The target is a response regulator from Pseudomonadota, possibly just one domain of the protein.

Target sequence: MARILIAEDEDTLRTLVVRGLTQEGHDVIAAADGAEALDVLGREEGRFDLLLTDIRMPLMDGIALALSAARDYPDLIILLMTAYADQRERAHGLEALIHDVITKPFTLAELKVAVGEALASRGKAATGEAPDGGVSDGGGAGGA

Starting minibinder: MSRLERLIRRVRSREEAEAVLAAFRQEKDRDVEGSRRRGEYSPEQEAIASAAWDGFIEQLARRFKEKLAQ

The two are predicted to dock like this:
């Protein structure tokens, strides 16, 4: 089970995602824009496992939110959502910060799989890159 | 280890750190200017985006300086 912050400015999609992830047993907090999401992160002292954010939002978009979150909460896993190919290209330069980009439209089942995979990646970071006595590319566990 | 910590760990010299920082500055310019040219940013959105990029890049520079001073 995980604690998830969603930033999504469209009410219908935000509600559906909250319900779907709550049914998976996650503790889900919602924000309607990037500034609200940052306020929530600050208030909760970054105590989230995952940030799920749309890229296209008013004022503070998901790229700006992701940069701010990565700066202040480096252990937070970041997933972006977008319907637009050019917005997906914006995320390409941010592979050091974000786990993945989910392309709309998606089913709730696809979202649940993507969230589950992102959360599973937390355990892999504990071993680094080392093979036994070595490197993630050798040991696979940090990278497997 | 977070994605950011893995990035910092891989940098072994001042030259590598400067190259990474330069790459992020270039990515900032591409992202912010690209979004402005596409009409996707008001002046307020551009300022917010630029500040987020600058804050991240400045923190990364500080982390590199701390690592390489050891």

All structures here are computer models, and the effects on binding are predicted from those models rather than measured.

The first design carries W53L. The binder's W53, in helix 3, rests against target L67 and L94. The modelled interface deteriorates sharply, and no reliable binding pose emerges. Leucine is still hydrophobic, but it probably cannot cover both target leucines as the broad indole ring does.

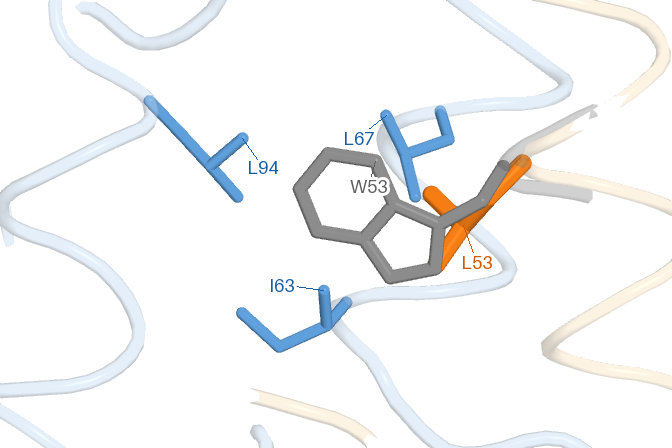
W53L on the baseline pose near target I63, L67 and L94, with the old side chain gray, the new one orange and target residues blue. The close-ups each come from a single predicted structure, whose polar contacts are dashed; the discussion ignores those that don't recur across predictions.

Next is D31K, at a helix 2 aspartate that forms a salt bridge with target R90. The modelled interface deteriorates badly, leaving the binder's placement uncertain. Reversing the charge presumably turns an attraction to the arginine into a repulsion.

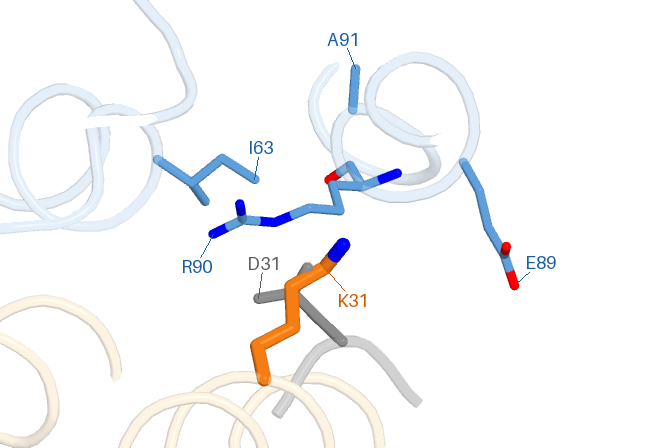
D31K beside target E89, R90 and A91.

R3I and Q59E come together. Binder R3, in helix 1, hydrogen-bonds to the backbone of target E95 and I98 and touches A96, while Q59, in helix 3, leans on target R71. The pair causes a large deterioration, with no dependable pose. Isoleucine cannot make side-chain hydrogen bonds, and glutamate might have been expected to suit an arginine, but the two effects cannot be separated.

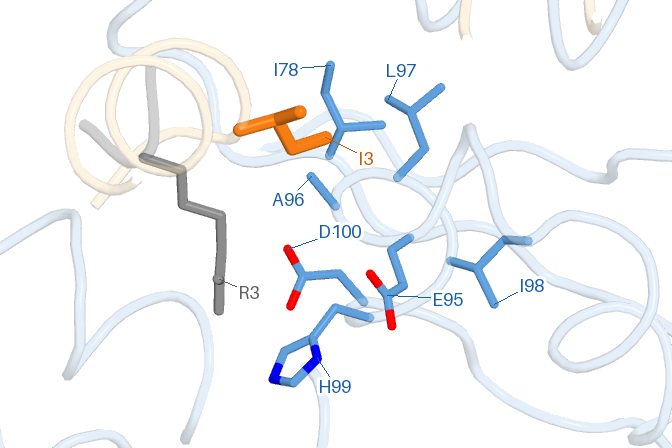
R3I near target E95, A96, L97 and I98.

M1P alters the binder's N-terminal residue, which only grazes target A125 and A126. Here the modelled interface deteriorates markedly. P1 finds no lasting partner, although binder L4 gains contact with target P74. These small changes do not explain so large a loss.

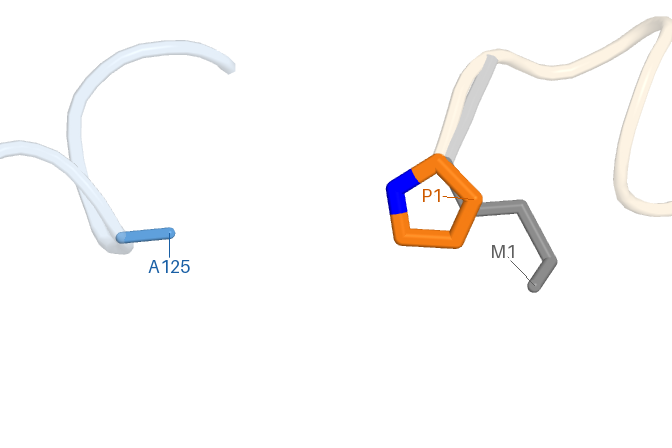
M1P beside target A125.

The next design combines D31E, at the salt bridge to target R90, with F56Q, in helix 3, where the ring lies against target L67, A70, R71 and L97. A steep deterioration follows, and the model cannot place the binder with confidence. A polar amide seems poorly suited to this largely hydrophobic patch, though the longer acid at 31 could also disturb the salt bridge.

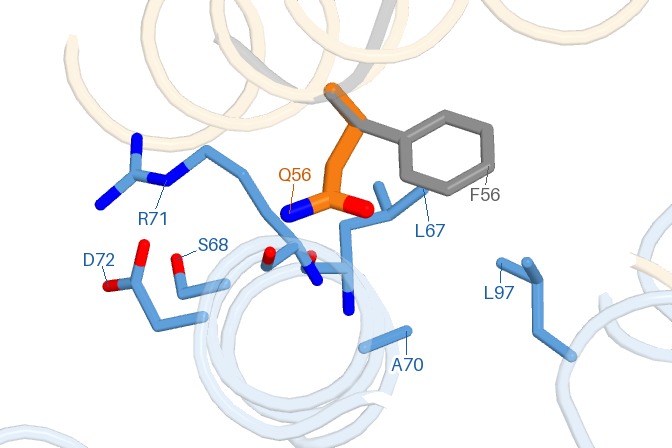
F56Q on the baseline pose among target L67, A70, R71 and L97.

A52G removes a helix 3 methyl group that sits against target A64 and L67. The modelled interface deteriorates severely and has no well-defined pose. Glycine probably leaves a gap and makes the helix less stable.

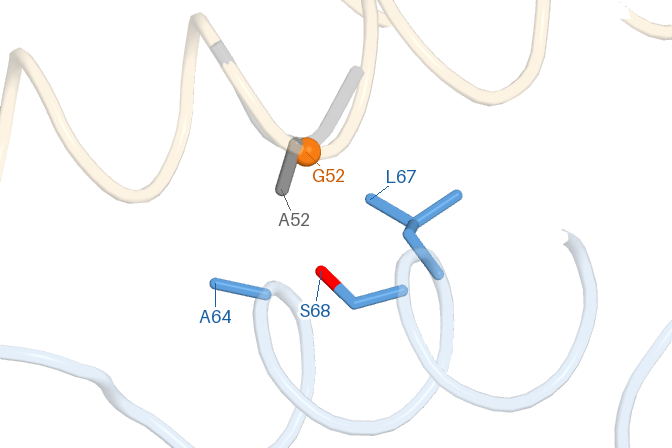
A52G on the baseline pose next to target A64, L67 and S68.

With S2E, the change falls on a serine just ahead of helix 1 that brushes target P74 and D75. The result is a large deterioration without a trustworthy pose. Repulsion from target D75 is a plausible cause, especially with the binder's E5 already close to it.

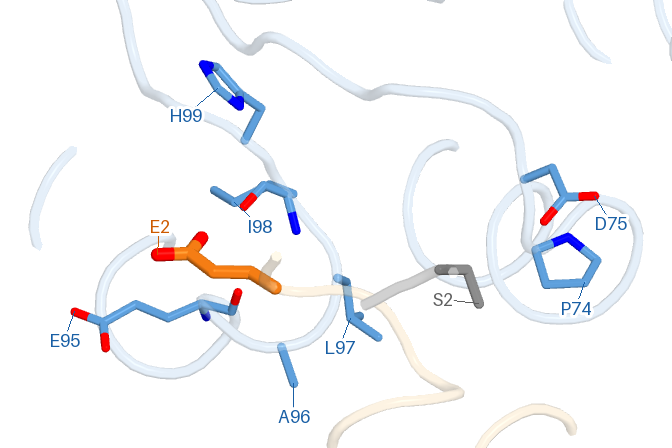
S2E on the baseline pose near target P74 and D75.

E40S is paired with I48V. Binder E40, in the loop before helix 3, hydrogen-bonds to target Q87 but lies near the like-charged D86; I48, in helix 3, contacts target L59 and M60. The modelled interface deteriorates greatly, and no convincing pose remains. Both side chains get shorter, so lost polar reach or looser hydrophobic packing could be responsible.

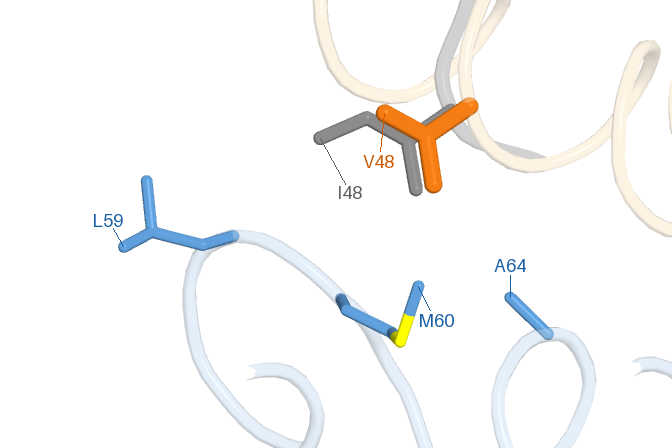
I48V beside target L59, M60 and A64.

K67R changes a lysine near the end of binder helix 3 that has no persistent contact with the target. The modelled interface improves, and this design becomes the baseline. The arginine has no persistent partner either, so direct contacts do not account for the gain.

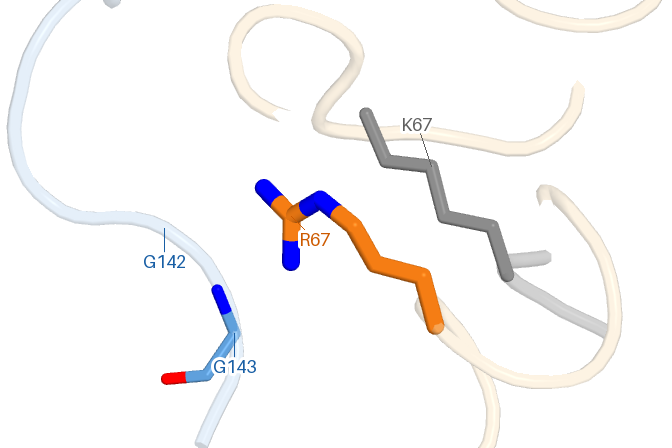
K67R with target G142 and G143.

Two helix 3 positions change in Q45Y and G55Y. Binder Q45 lies on target L59, and G55 just reaches target R71. Against the new baseline, the modelled interface deteriorates sharply and the pose becomes unreliable. Either ring may crowd the surface where this helix meets the target.

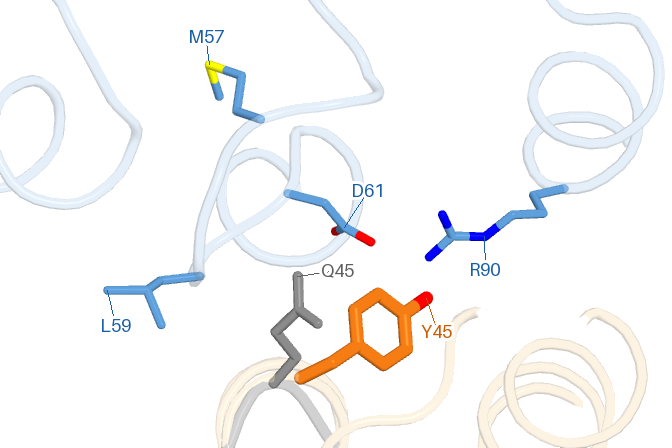
Q45Y on the baseline pose near target L59, D61 and R90.

R3P and E5R both lie in helix 1. In the baseline, binder R3 hydrogen-bonds to the backbone of target E95, I98 and H99 and touches A96 and H99, while E5 skims target P74 and D75. Together they improve the modelled interface, and both join K67R in the baseline. P3 now nestles against target A96, L97 and I98, and R5 lies along P74 and D75, forming a salt bridge with the latter. Binder M1 gains a backbone hydrogen bond to target S121, while E40 loses its bond to target Q87. The charge pairing probably helps, and proline is often comfortable at the start of a helix, but neither mutation is tested alone.

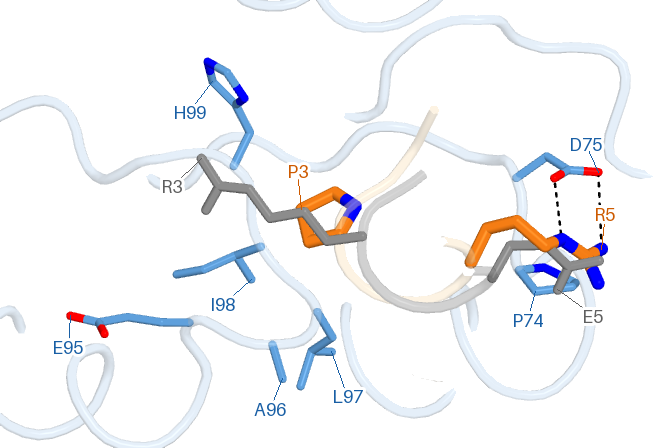
R3P and E5R with target P74, D75, A96, L97 and I98.

F24V replaces a helix 2 ring that contacts target L97. The modelled interface deteriorates heavily, with no settled pose. Valine is probably too short to fill the space, and its branched side chain is less suited to a helix.

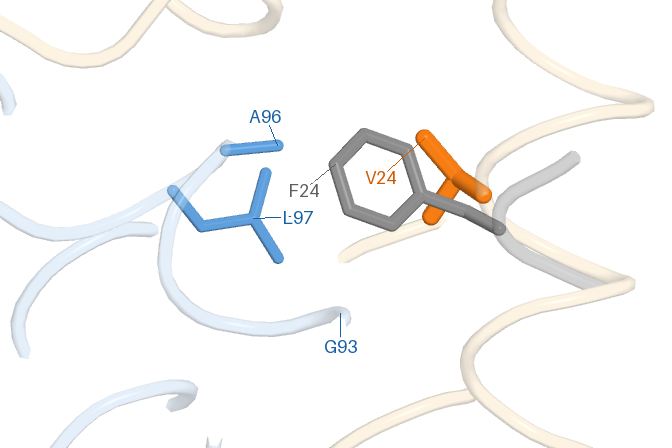
F24V near target G93, A96 and L97.

Q59R revisits the glutamine that rests on target R71. The deterioration is large, and the binder's position is again uncertain. Two neighbouring arginines may repel, but the earlier design with glutamate here also fared poorly, albeit with a second mutation, so charge may not be the whole explanation.

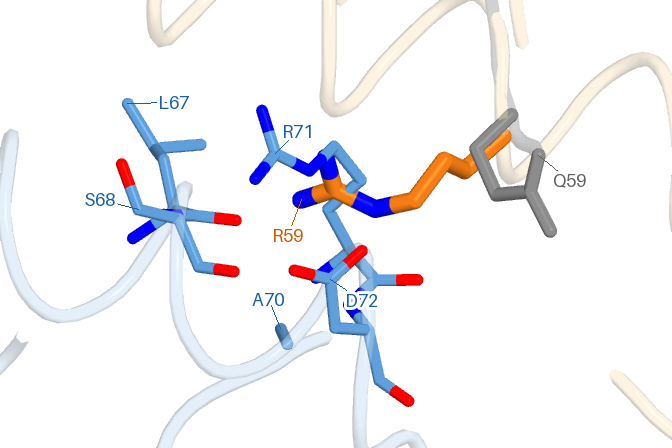
Q59R on the baseline pose beside target A70, R71 and D72.

L4A is combined with W53L. Binder L4, in helix 1, touches target A70 and P74 and shares a backbone hydrogen bond with A96; W53 covers target L67 and L94. The modelled interface deteriorates drastically, yielding no credible pose. Both mutations remove hydrophobic bulk, but W53L was already damaging alone, so this says little about L4A.

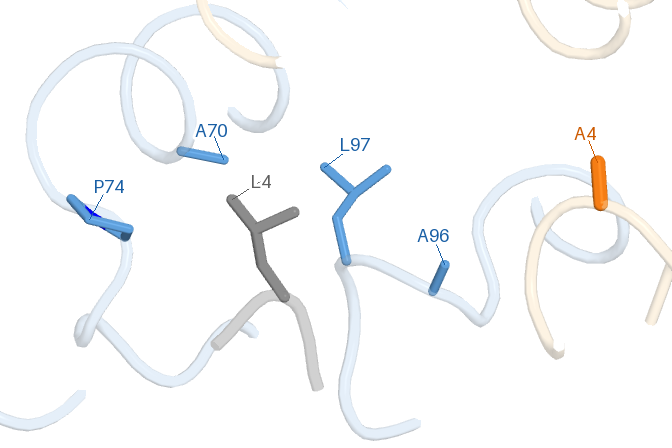
L4A on the baseline pose among target A70, P74, A96 and L97.

Q45F and F56M alter the binder residues that meet target L59 and the patch of L67, A70, R71 and L97, respectively. This modelled interface deteriorates substantially. Yet F45 touches target L59 and D61, and M56 keeps all of the phenylalanine's partners. Elsewhere the packing shifts: binder I48 loses target L59, and binder L4 trades target A70 for L97. A ring at 45 may displace its neighbours, or methionine may fill the patch less snugly.

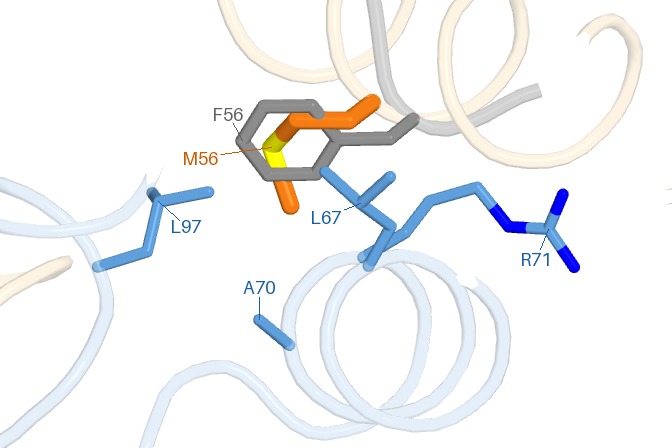
F56M against target L67, A70, R71 and L97.

Then come S2K and Y41N. Binder S2 now hydrogen-bonds to the backbone of target P74 and touches D75, while Y41, in the loop before helix 3, hydrogen-bonds to target D61 and R90. The modelled interface deteriorates strongly. K2 reaches target D75 and I77 but lacks the serine's hydrogen bond, and N41 makes no stable contact. Binder M1 also loses a backbone bond to target R122, and P3 slips off target L97 and I98. Either the disturbed N-terminus or the missing ring could explain the result.

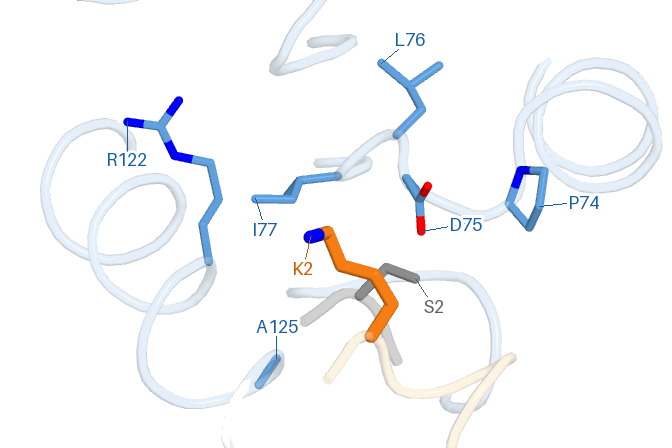
S2K near target P74, D75 and I77.

R6L, at a helix 1 position with no regular target contact, accompanies Y41F, which removes the hydroxyl from the tyrosine bonded to target D61 and R90. The modelled interface is essentially unchanged, and the baseline stays. L6 has no regular partner, and F41 only grazes D61 and R90. Binder E40 regains its bond to target Q87, while P3 loses target I98. The tyrosine's hydrogen bonds appear dispensable when a ring remains, unless other changes compensate.

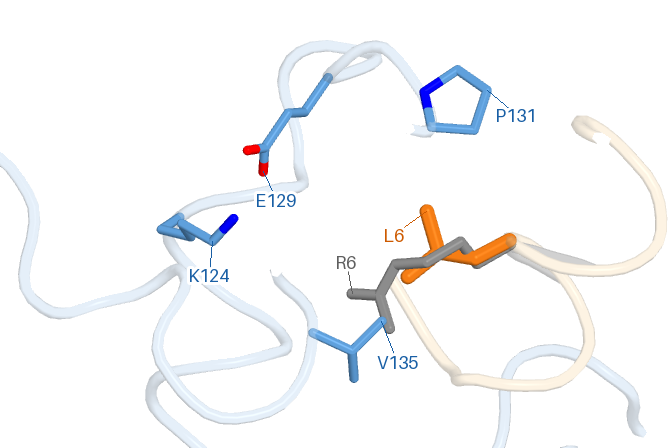
R6L with target K124, E129, P131 and V135.

E16Y and S35Q both fall in helix 2. Binder E16 makes no sustained contact, and S35 scarcely reaches target R90. The modelled interface improves, and both mutations are kept. Y16 still has no sustained contact, whereas Q35 hydrogen-bonds to target Q87 and lies against R90. Binder F24 also gains contact with target A141, and Y41 packs against target D61. Glutamine's longer polar reach is the more evident explanation, though an indirect contribution from Y16 cannot be excluded.

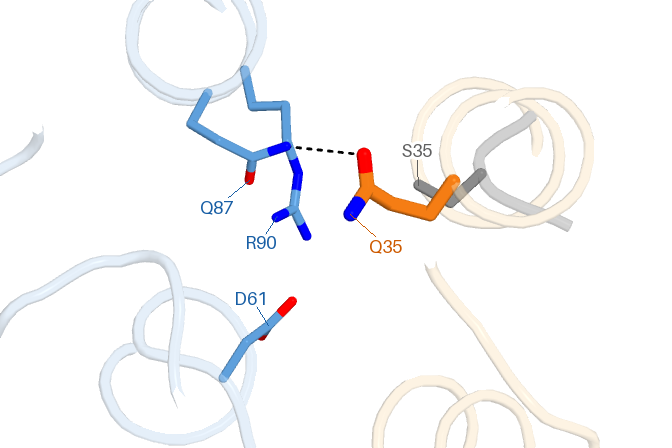
S35Q with target D61, Q87 and R90.

That design is the best overall. It carries R3P, E5R, E16Y, S35Q and K67R, and its confidently modelled interface is greatly improved over the start.

Final minibinder: MSPLRRLIRRVRSREYAEAVLAAFRQEKDRDVEGQRRRGEYSPEQEAIASAAWDGFIEQLARRFKERLAQ

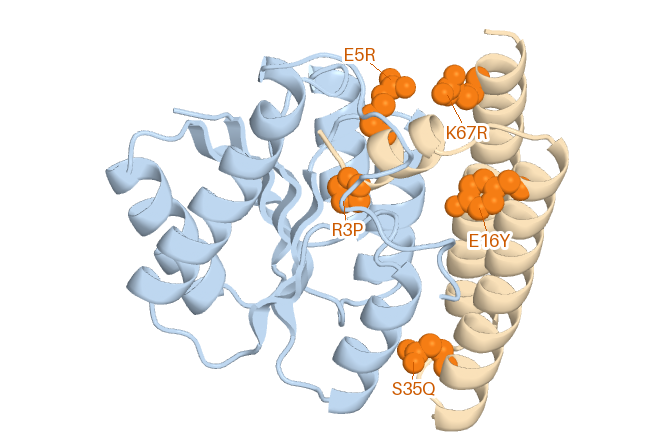
The final complex, with the target pale blue, the binder pale orange and side chains that differ from the start as orange spheres.

For this target, the predictions favor a closely fitted hydrophobic face on binder helix 3: I48 on target L59 and M60, a small A52 on A64 and L67, W53 across L67 and L94, and F56 on L67, A70 and L97. Binder F24 adds a ring from helix 2. The evidence is clearest for positions 24, 52 and 53, where each single reduction in size is costly.

Around that face, they favor complementary polar groups: aspartate at binder 31 for target R90, glutamine at 35 for target Q87, and neutral glutamine at 59 beside target R71. At binder 41, either tyrosine or phenylalanine appears acceptable. The N-terminus fares best with M1 and S2 retained, and with P3 on target A96 to I98 together with R5 opposite target D75. Arginine at binder 67 is favored too, without an evident contact.

The predictions argue against shrinking the hydrophobic side chains and against placing like charges next to target R90, R71 or D75. More tentatively, since these changes appear only in pairs, they also disfavor aromatic rings at binder 45 or 55 and a short polar residue at 41.